Researcher: The target is a DUF403 domain-containing protein from an unclassified Aureimonas, possibly just one domain of it: MTKVMEFAAERDLLHRVHTDLAVARTTNDYDGIKEAVDDLEMIVQHTSFPLLRHRAQGLIARAFDPHDS

The starting nanobody is: QVQLVESGGGSVQAGGSLRLSCAASGSTISDYTMAWFRQAPGKGREGVAVINGFSFYADAVKGRFTISQDNAKNTLYLQMNSLKPEDTAMYYCAASSRPLLSSRGFEAGEYDYWGQGTQVTVSS

Modelled complex:
């Protein structure tokens, strides 16, 4: 019960950060990209869910890739 | 577009407890980073606790304060236990559309919406 609610909250949070990262990359907002990466690193550090950690790490790895489309 | 109204403040002896509430309207608080700030006379606003899927606390309140939210009631809470005279301040509820998981979550300038505050007074 509690784990299901935690997962949903963290998944929704990851989605919000992913959306902010995508907007920052599309608009070439370097400071926005850096902020999103800092947030993703906090998710990696604090989540107990391997699926969410893996997703966050993938986003970090591609955040500054100039040919990531 | 979210309006925030705090309540639950009051006077209490050191060692006592209070529960602050922040009723939100106009938007769903689960879509926001929510926080409690406090301001003592002559001091700046100080971040106390942040909730955004995780909960984060200022060092001064860790282990004594608990931030939580009830999405069904669209209400943010701060449970304050083992209160000290140093906790005396005006307490504010704040909301931001940004995730703010880093130390930026404790920066008042990162928050767009604020309540009017509720006074907490802790006497020795």
């Amino acid at each position: 019960m509690t784990k299901v609610m935690e997962f949903a909250a963290e998944r929704d949070l990851l989605h919000r950060v992913h959306t902010d990262l995508a907007v920052a990359r599309t608009t070439n907002d370097y400071d926005g990209i850096k902020e999103a990466v800092d947030d993703l690193e906090m998710i990696v550090q604090h989540t107990s869910f391997p699926l969410l950690r893996h997703r966050a790490q993938g986003l970090i790895a591609r955040a500054f890739d100039p040919h990531d489309s | 577009q979210v309006q925030l109204v705090e309540s639950g403040g009051g006077s209490v002896q050191a060692g006592g407890s209070l529960r602050l509430s922040c009723a939100a309207s106009g938007s769903t608080i689960s879509d926001y980073t929510m926080a409690w700030f406090r301001q003592a006379p002559g001091k700046g606003r100080e971040g106390v606790a942040v909730i955004n899927g995780f909960s984060f606390y200022a060092d001064a309140v860790k282990g004594r304060f608990t931030i939580s939210q009830d999405n069904a009631k669209n209400t943010l809470y701060l449970q304050m236990n083992s209160l000290k005279p140093e906790d005396t301040a005006m307490y504010y509820c704040a909301a931001s559309s940004r995730p703010l998981l880093s130390s930026r979550g404790f920066e008042a300038g990162e928050y767009d919406y604020w309540g009017q505050g509720t006074q907490v007074t802790v006497s020795s």

Where does it sit?

Modeller: On a mostly helical surface, where the target's hydrophobic Leu13, Val17, Met42 and Ile43 lie among Arg16, His46 and the acidic Glu10, Asp20, Glu35, Asp38 and Asp39. The binder reaches it mainly through CDR2 and CDR3. Numbering is sequential along each chain, with no antibody scheme. All structures here, and all verdicts on binding, are computed rather than measured.

Researcher: The first trial takes the binder's glutamate 110 to arginine. What happens?

Modeller: It is predicted to bind better and becomes the current lead. Glu110, in CDR3, has no steady target contact, whereas Arg110 forms a salt bridge with the target's Glu35. The binder's Arg98 and Arg104 also gain bridges, to Asp20 and Glu35 respectively. Positive charge probably suits this acidic stretch.

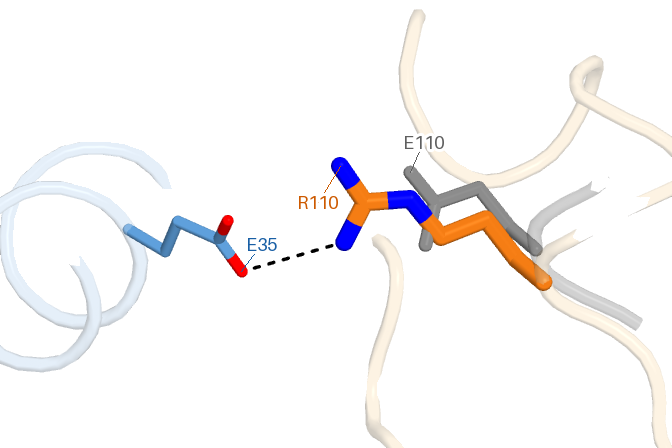
Glutamate 110 to arginine beside Glu35, with the old side chain gray, the new one orange and target residues blue. Throughout, dashed lines are the polar contacts of just the one model drawn; a bond that most other predictions lack is treated as absent in the text.

Researcher: What about glycine 53 to leucine with leucine 100 to isoleucine?

Modeller: Predicted binding is greatly reduced. In the current lead, Gly53 of CDR2 grazes the target's Ala9, Glu10 and Leu13, and Leu100 of CDR3 grazes Asp39. The variant has no reliable placement. Leucine may be too large at 53, but either substitution could be responsible.

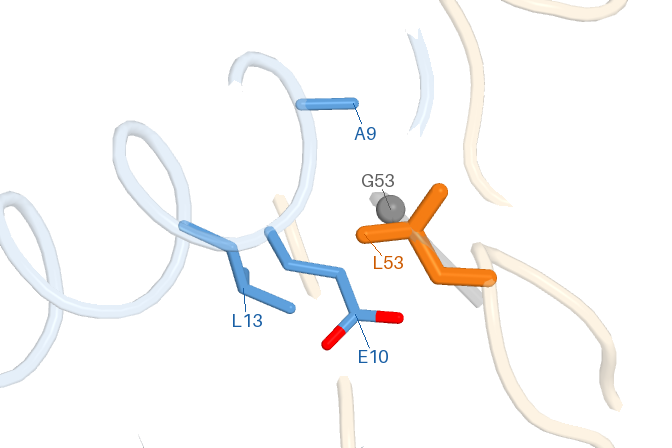
Glycine 53 to leucine, with the target's Ala9, Glu10 and Leu13.

Researcher: And aspartate 31 to serine, together with proline 99 to histidine?

Modeller: That pair is predicted to bind far worse. Asp31 in CDR1 only brushes the target's Arg16, while Pro99 in CDR3 rests against Arg16 and Val17. No convincing complex emerges afterwards. Losing proline's compact, rigid ring is a plausible cause, though this trial cannot separate the two changes.

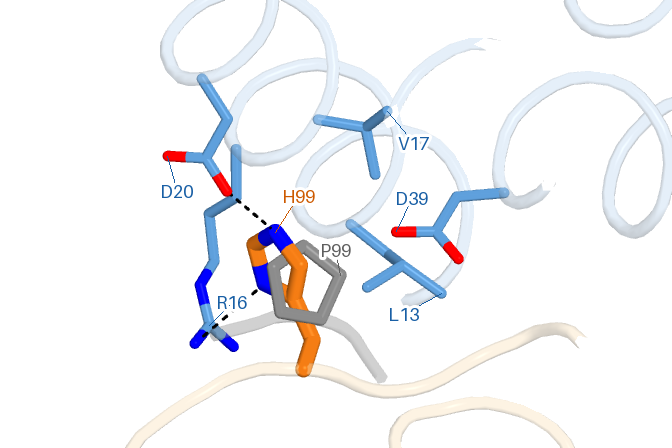
Proline 99 to histidine, with the target's Leu13, Arg16, Val17, Asp20 and Asp39.

Researcher: How does glycine 53 to alanine fare with serine 102 to threonine?

Modeller: Predicted binding is improved, and both enter the current lead. Ala53 packs against the target's Ala9, Glu10 and Leu13, which glycine hardly reaches. In CDR3, Ser102's faint contact with Met42 gives way to Thr102 packing against Asp38. Each substitution adds a methyl group that may fill a small gap, and the gain comes despite the binder's Thr33 losing a hydrogen bond to Arg16.

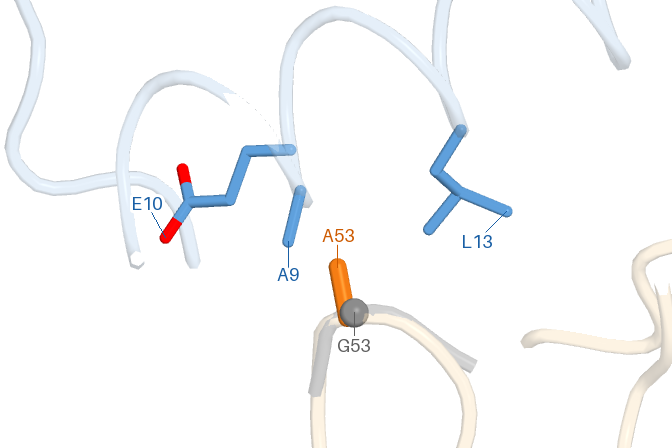
Glycine 53 to alanine, with the target's Ala9, Glu10 and Leu13.

Researcher: What comes of phenylalanine 56 to glutamine plus leucine 101 to arginine?

Modeller: A large drop in predicted binding. Phe56 in CDR2 normally lies against the target's Met42 and His46. Leu101 in CDR3 nestles among Leu13, Asp39, Met42 and Ile43, its backbone hydrogen-bonded to Asp39. The variant cannot be positioned with confidence, perhaps because two hydrophobic contacts turn polar at once.

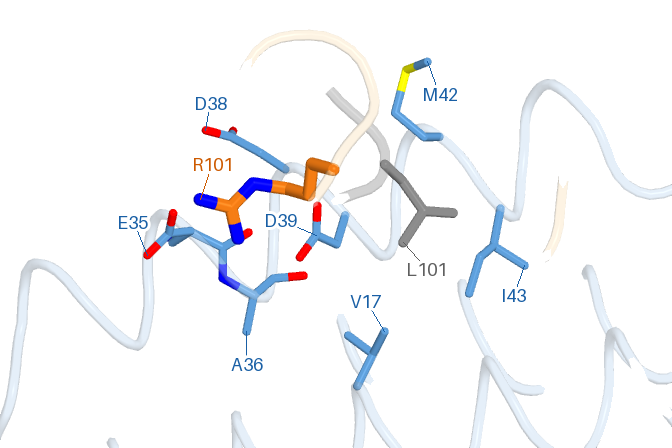
Leucine 101 to arginine, laid onto the earlier design's pose, with target residues including Val17, Asp39, Met42 and Ile43.

Researcher: Take asparagine 52 to aspartate with serine 97 to arginine.

Modeller: This design is predicted to bind better and takes over as the current lead. Asp52 in CDR2 keeps asparagine's packing against the target's Leu13 and adds a salt bridge to Arg16. In CDR3, Ser97 has a backbone hydrogen bond to Arg16, but Arg97 makes no lasting contact. The binder's Pro99 now also reaches Leu13. The charge pairing looks favorable, yet neither substitution can take the credit alone.

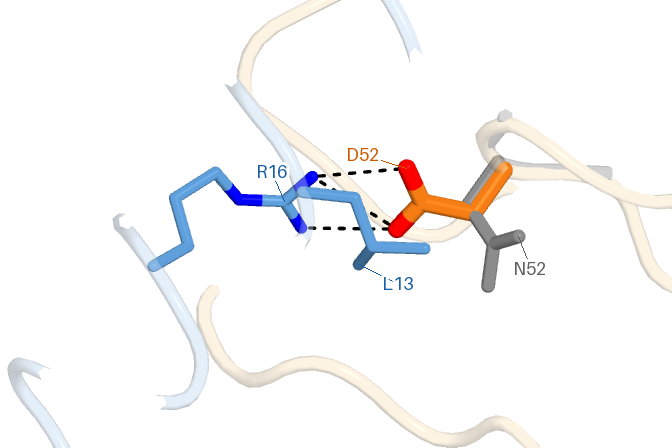
Asparagine 52 to aspartate, with the target's Leu13 and Arg16.

Researcher: What does leucine 101 to phenylalanine do?

Modeller: It sharply reduces predicted binding. The ring retains leucine's packing partners on the target, Leu13, Asp39, Met42 and Ile43, and adds Val17, while the binder's Arg104 gains a bridge to Asp39. However, the backbone hydrogen bond from 101 to Asp39 disappears. The bulkier side chain may push the loop out of position.

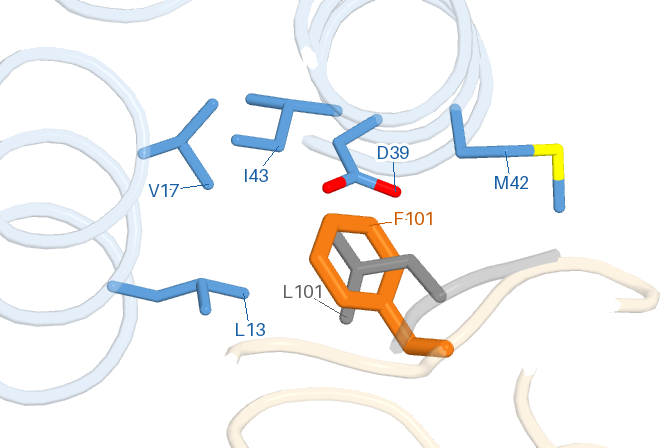
Leucine 101 to phenylalanine, with the target's Leu13, Val17, Asp39, Met42 and Ile43.

Researcher: And phenylalanine 56 to leucine alongside proline 99 to arginine?

Modeller: The variant is predicted to bind much worse. Its position is too uncertain to say what replaces Phe56's contacts with the target's Met42 and His46, or Pro99's with Leu13, Arg16 and Val17. An arginine at 99 might crowd that surface and repel Arg16, but the missing aromatic ring at 56 could matter too.

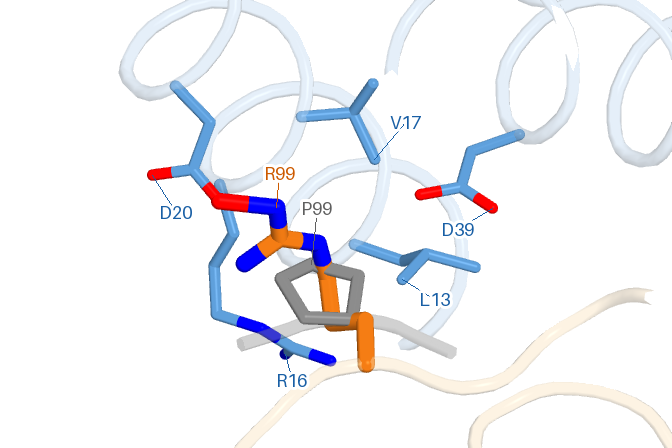
Proline 99 to arginine, with the target's Leu13, Arg16, Val17, Asp20 and Asp39.

Researcher: How about serine 30 to arginine?

Modeller: Predicted binding is essentially unchanged, so the current lead keeps serine. Ser30 in CDR1 skims the target's Arg16, whereas Arg30 forms a salt bridge with Asp12. At the edge of the site, such a pair may only just repay the cost of shedding water and restraining a flexible side chain.

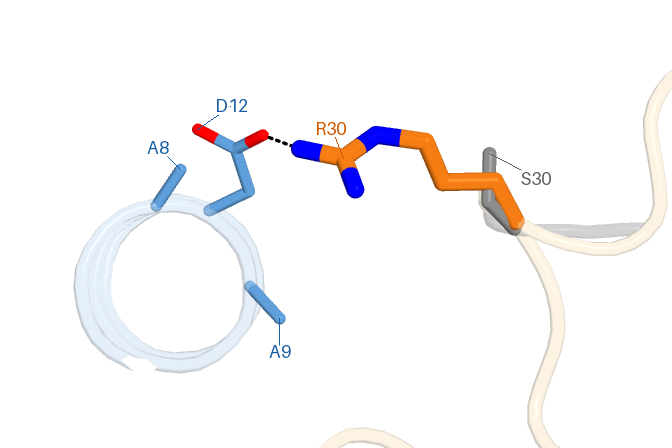
Serine 30 to arginine, with the target's Ala8, Ala9 and Asp12.

Researcher: What is the effect of threonine 33 to serine?

Modeller: It is predicted to bind worse. Either residue at this CDR1 position only lightly touches the target's Arg16. Elsewhere in the binder, Asp31 loses a backbone hydrogen bond to Arg16, and Arg104 gains a bridge to Asp39. Threonine's methyl group may help hold CDR1 in shape, which would make the effect indirect.

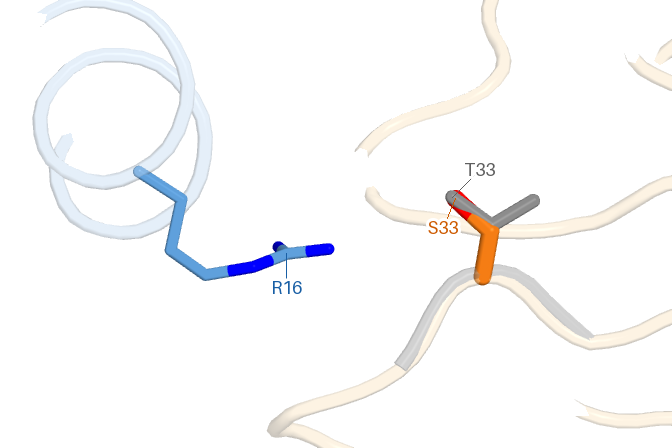
Threonine 33 to serine, with the target's Arg16.

Researcher: Consider aspartate 52 to asparagine with phenylalanine 54 to aspartate.

Modeller: Predicted binding falls steeply, and no dependable pose remains. Asn52 lacks the charge for aspartate's bridge to the target's Arg16. Phe54 in CDR2 spans Glu10, Leu13, Ile43, His46 and Thr47, so replacing it removes a broad nonpolar surface and puts an acid near Glu10. Earlier designs sit on the target with Asn52, which makes Asp54 the likelier cause.

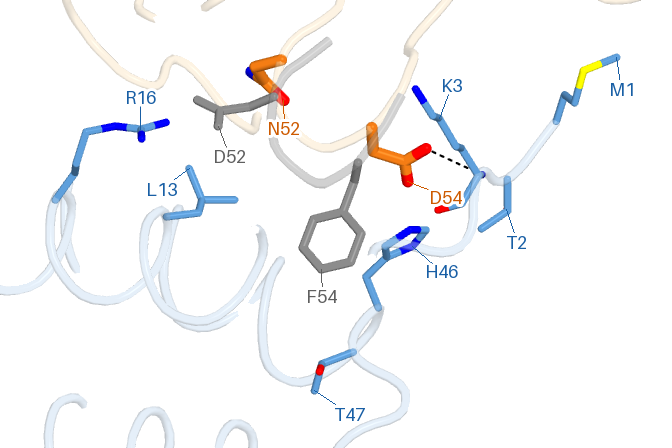
Phenylalanine 54 to aspartate and aspartate 52 to asparagine, with target residues including Leu13, Arg16, His46 and Thr47.

Researcher: What if phenylalanine 56 to leucine comes with arginine 110 to asparagine?

Modeller: That is predicted to bind far worse. Leu56 only grazes the target's Met42 and loses phenylalanine's contact with His46. Neutral Asn110 gives up the bridge to Glu35, and the binder's Arg98 loses its bridge to Asp20. Packing and charge pairing suffer together, so their shares are unclear.

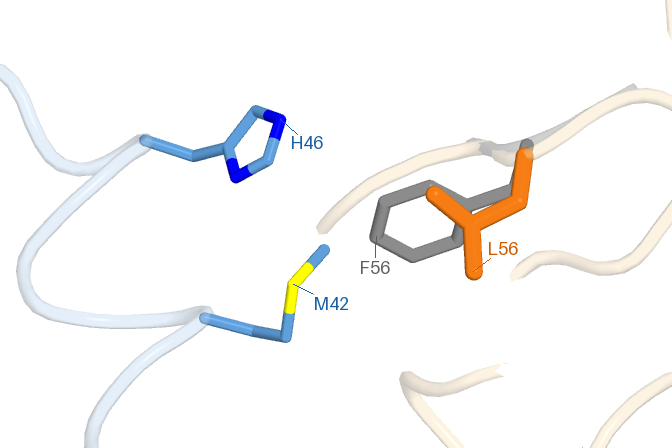
Phenylalanine 56 to leucine, with the target's Met42 and His46.

Researcher: And leucine 101 to isoleucine plus threonine 102 to lysine?

Modeller: Predicted binding is heavily reduced. Ile101 still meets the target's Leu13, Asp39 and Met42, but loses Ile43 and the backbone hydrogen bond to Asp39. Lys102 lies against Met42, where threonine contacts Asp38. The binder's Asp31 also loses its bond to Arg16, although Arg104 gains a bridge to Asp39. Isoleucine branches closer to the backbone and may fit less well, but the lysine could contribute.

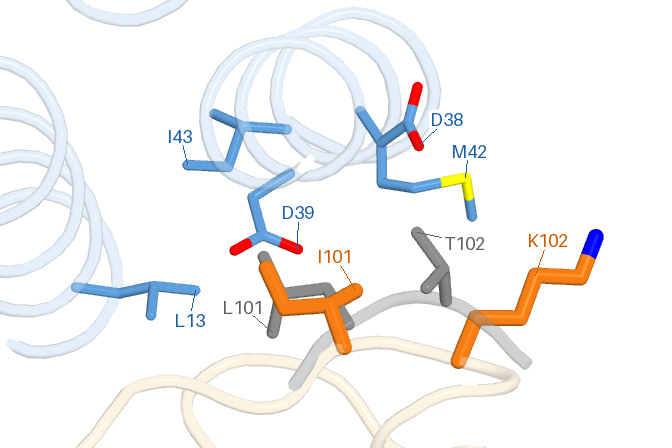
Leucine 101 to isoleucine and threonine 102 to lysine, with the target's Leu13, Asp38, Asp39, Met42 and Ile43.

Researcher: Where does alanine 53 to phenylalanine leave the design?

Modeller: With much weaker predicted binding and no trustworthy arrangement on the target. Alanine already fits against the target's Ala9, Glu10 and Leu13. Taken with the earlier leucine variant, this suggests a space that accepts a methyl group but not a large side chain.

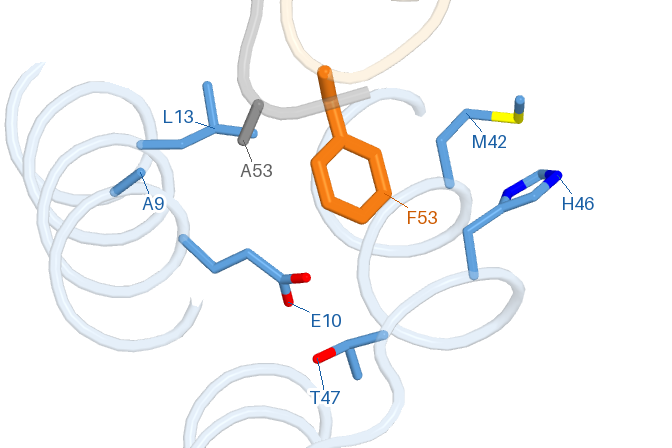
Alanine 53 to phenylalanine, with target residues including Ala9, Glu10 and Leu13.

Researcher: What about returning threonine 102 to serine?

Modeller: Predicted binding stays about the same, and threonine is retained. Its packing against the target's Asp38 becomes light contact with Asp38, Asp39 and Met42, while the binder's Arg104 trades a bridge to Glu35 for one to Asp39. Since this reversal costs so little, Ala53 probably supplies most of the gain from their joint trial.

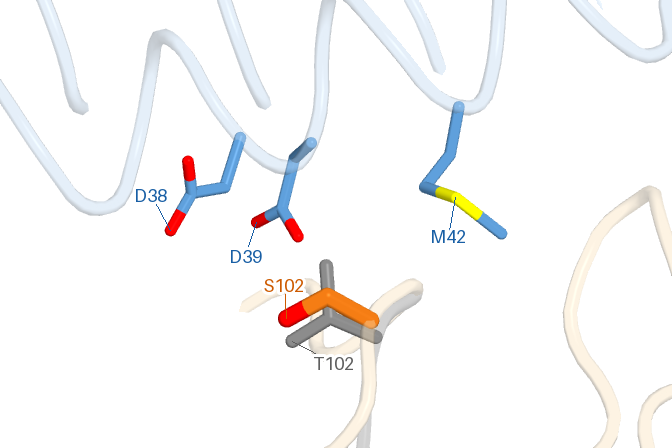
Threonine 102 to serine, with the target's Asp38, Asp39 and Met42.

Researcher: And aspartate 52 to serine?

Modeller: There is no clear change in predicted binding, so aspartate stays. Ser52 still packs against the target's Leu13 but has no salt bridge to Arg16, and Pro99 loses contact with Leu13. Arg16 instead gains hydrogen bonds with the binder's Thr33 and the backbones of Arg97 and Arg98. These may compensate, so the bridge appears replaceable.

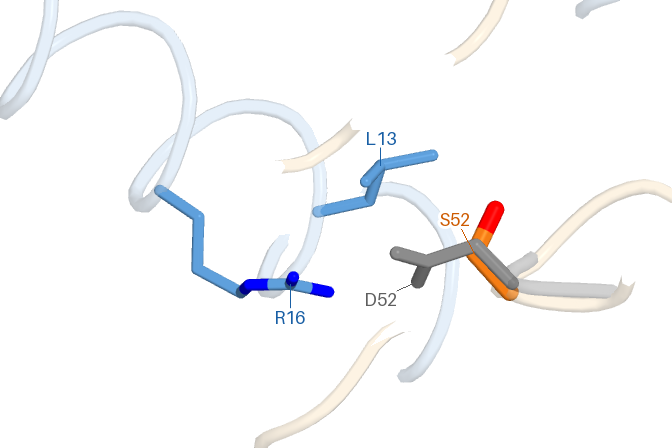
Aspartate 52 to serine, with the target's Leu13 and Arg16.

Researcher: How does proline 99 to asparagine turn out?

Modeller: It is predicted to bind much worse. Asn99 keeps proline's contacts with the target's Leu13, Arg16 and Val17 and adds hydrogen bonds to Arg16 and Asp20, while the binder's Arg104 gains a bridge to Asp39. Yet Asp31 loses its bond to Arg16, Arg98 its bridge to Asp20, and Leu101 its contact with Ile43. Proline's rigidity may organize the loop for its neighbors.

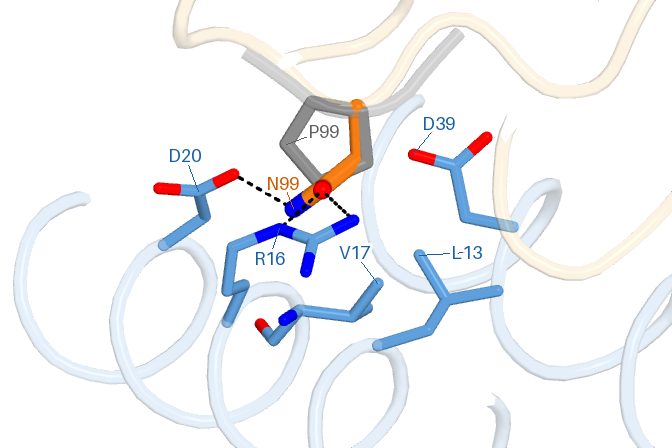
Proline 99 to asparagine, with the target's Leu13, Arg16, Val17, Asp20 and Asp39.

Researcher: What does aspartate 31 to serine do by itself?

Modeller: It leaves predicted binding roughly level, and the current lead stands. Asp31's backbone hydrogen bond to the target's Arg16 fades to a glancing contact with Ser31, so that bond seems dispensable. This points to His99 as the problem in the earlier pairing, although the surrounding design differs.

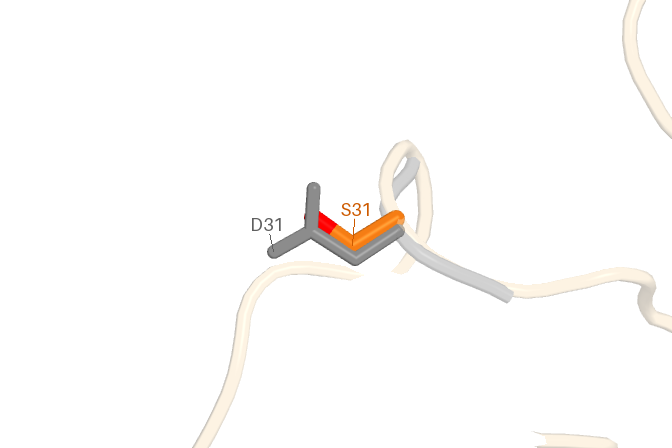
Aspartate 31 to serine, with no target residue close enough to be drawn.

Researcher: And phenylalanine 54 to valine?

Modeller: Predicted binding is greatly reduced, with no credible pose. Valine is hydrophobic, but probably too short to reproduce the ring's reach across the target's Glu10, Leu13, Ile43, His46 and Thr47. Size and shape seem to matter here as well as nonpolar character.

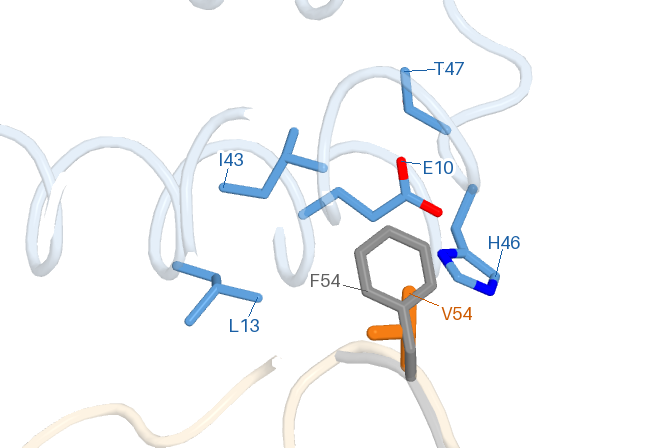
Phenylalanine 54 to valine, with the target's Glu10, Leu13, Ile43, His46 and Thr47.

Researcher: Which design comes out best overall?

Modeller: The one carrying Asp52, Ala53, Arg97, Thr102 and Arg110. It is predicted to bind far better than the starting nanobody, and its interface is modelled with confidence: QVQLVESGGGSVQAGGSLRLSCAASGSTISDYTMAWFRQAPGKGREGVAVIDAFSFYADAVKGRFTISQDNAKNTLYLQMNSLKPEDTAMYYCAASRRPLLTSRGFEAGRYDYWGQGTQVTVSS

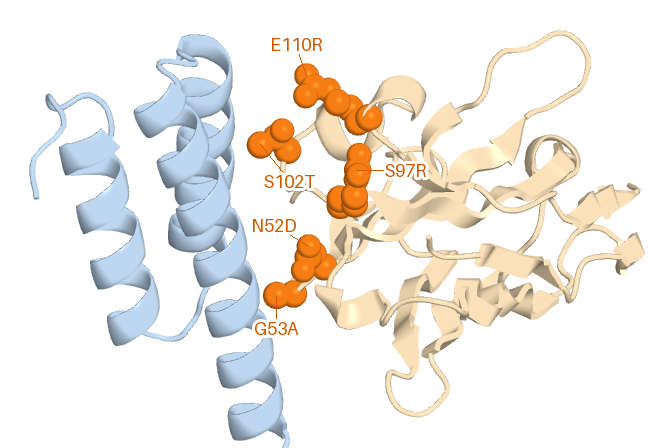
The whole final complex, with the target pale blue, the binder pale orange and side chains that differ from the start as orange spheres.

Researcher: So what does this target want from a binder?

Modeller: The predictions favor a closely fitted hydrophobic center. The binder's Phe54 and Leu101 cover the target's Leu13 and Ile43, Pro99 lies against Leu13, Arg16 and Val17, and a small alanine at 53 fits beside Ala9 and Glu10. Phe56 against Met42 and His46 looks worth keeping, though it is never changed alone, and threonine is preferred to serine at 33.

Around that center, they favor positive charge facing the target's acids, with Arg110 at Glu35, Arg104 at Glu35 and Asp38, and Arg98 at Asp20. Only Arg110 is tested directly. There is more freedom at 30 and 31, and serine serves about as well as aspartate at 52 or threonine at 102.

They argue against bulk at 53, a smaller side chain at 54, and replacing Pro99 or Leu101. An added salt bridge or hydrogen bond is no guarantee of better predicted binding, especially when the central packing or the backbone bond to the target's Asp39 is lost.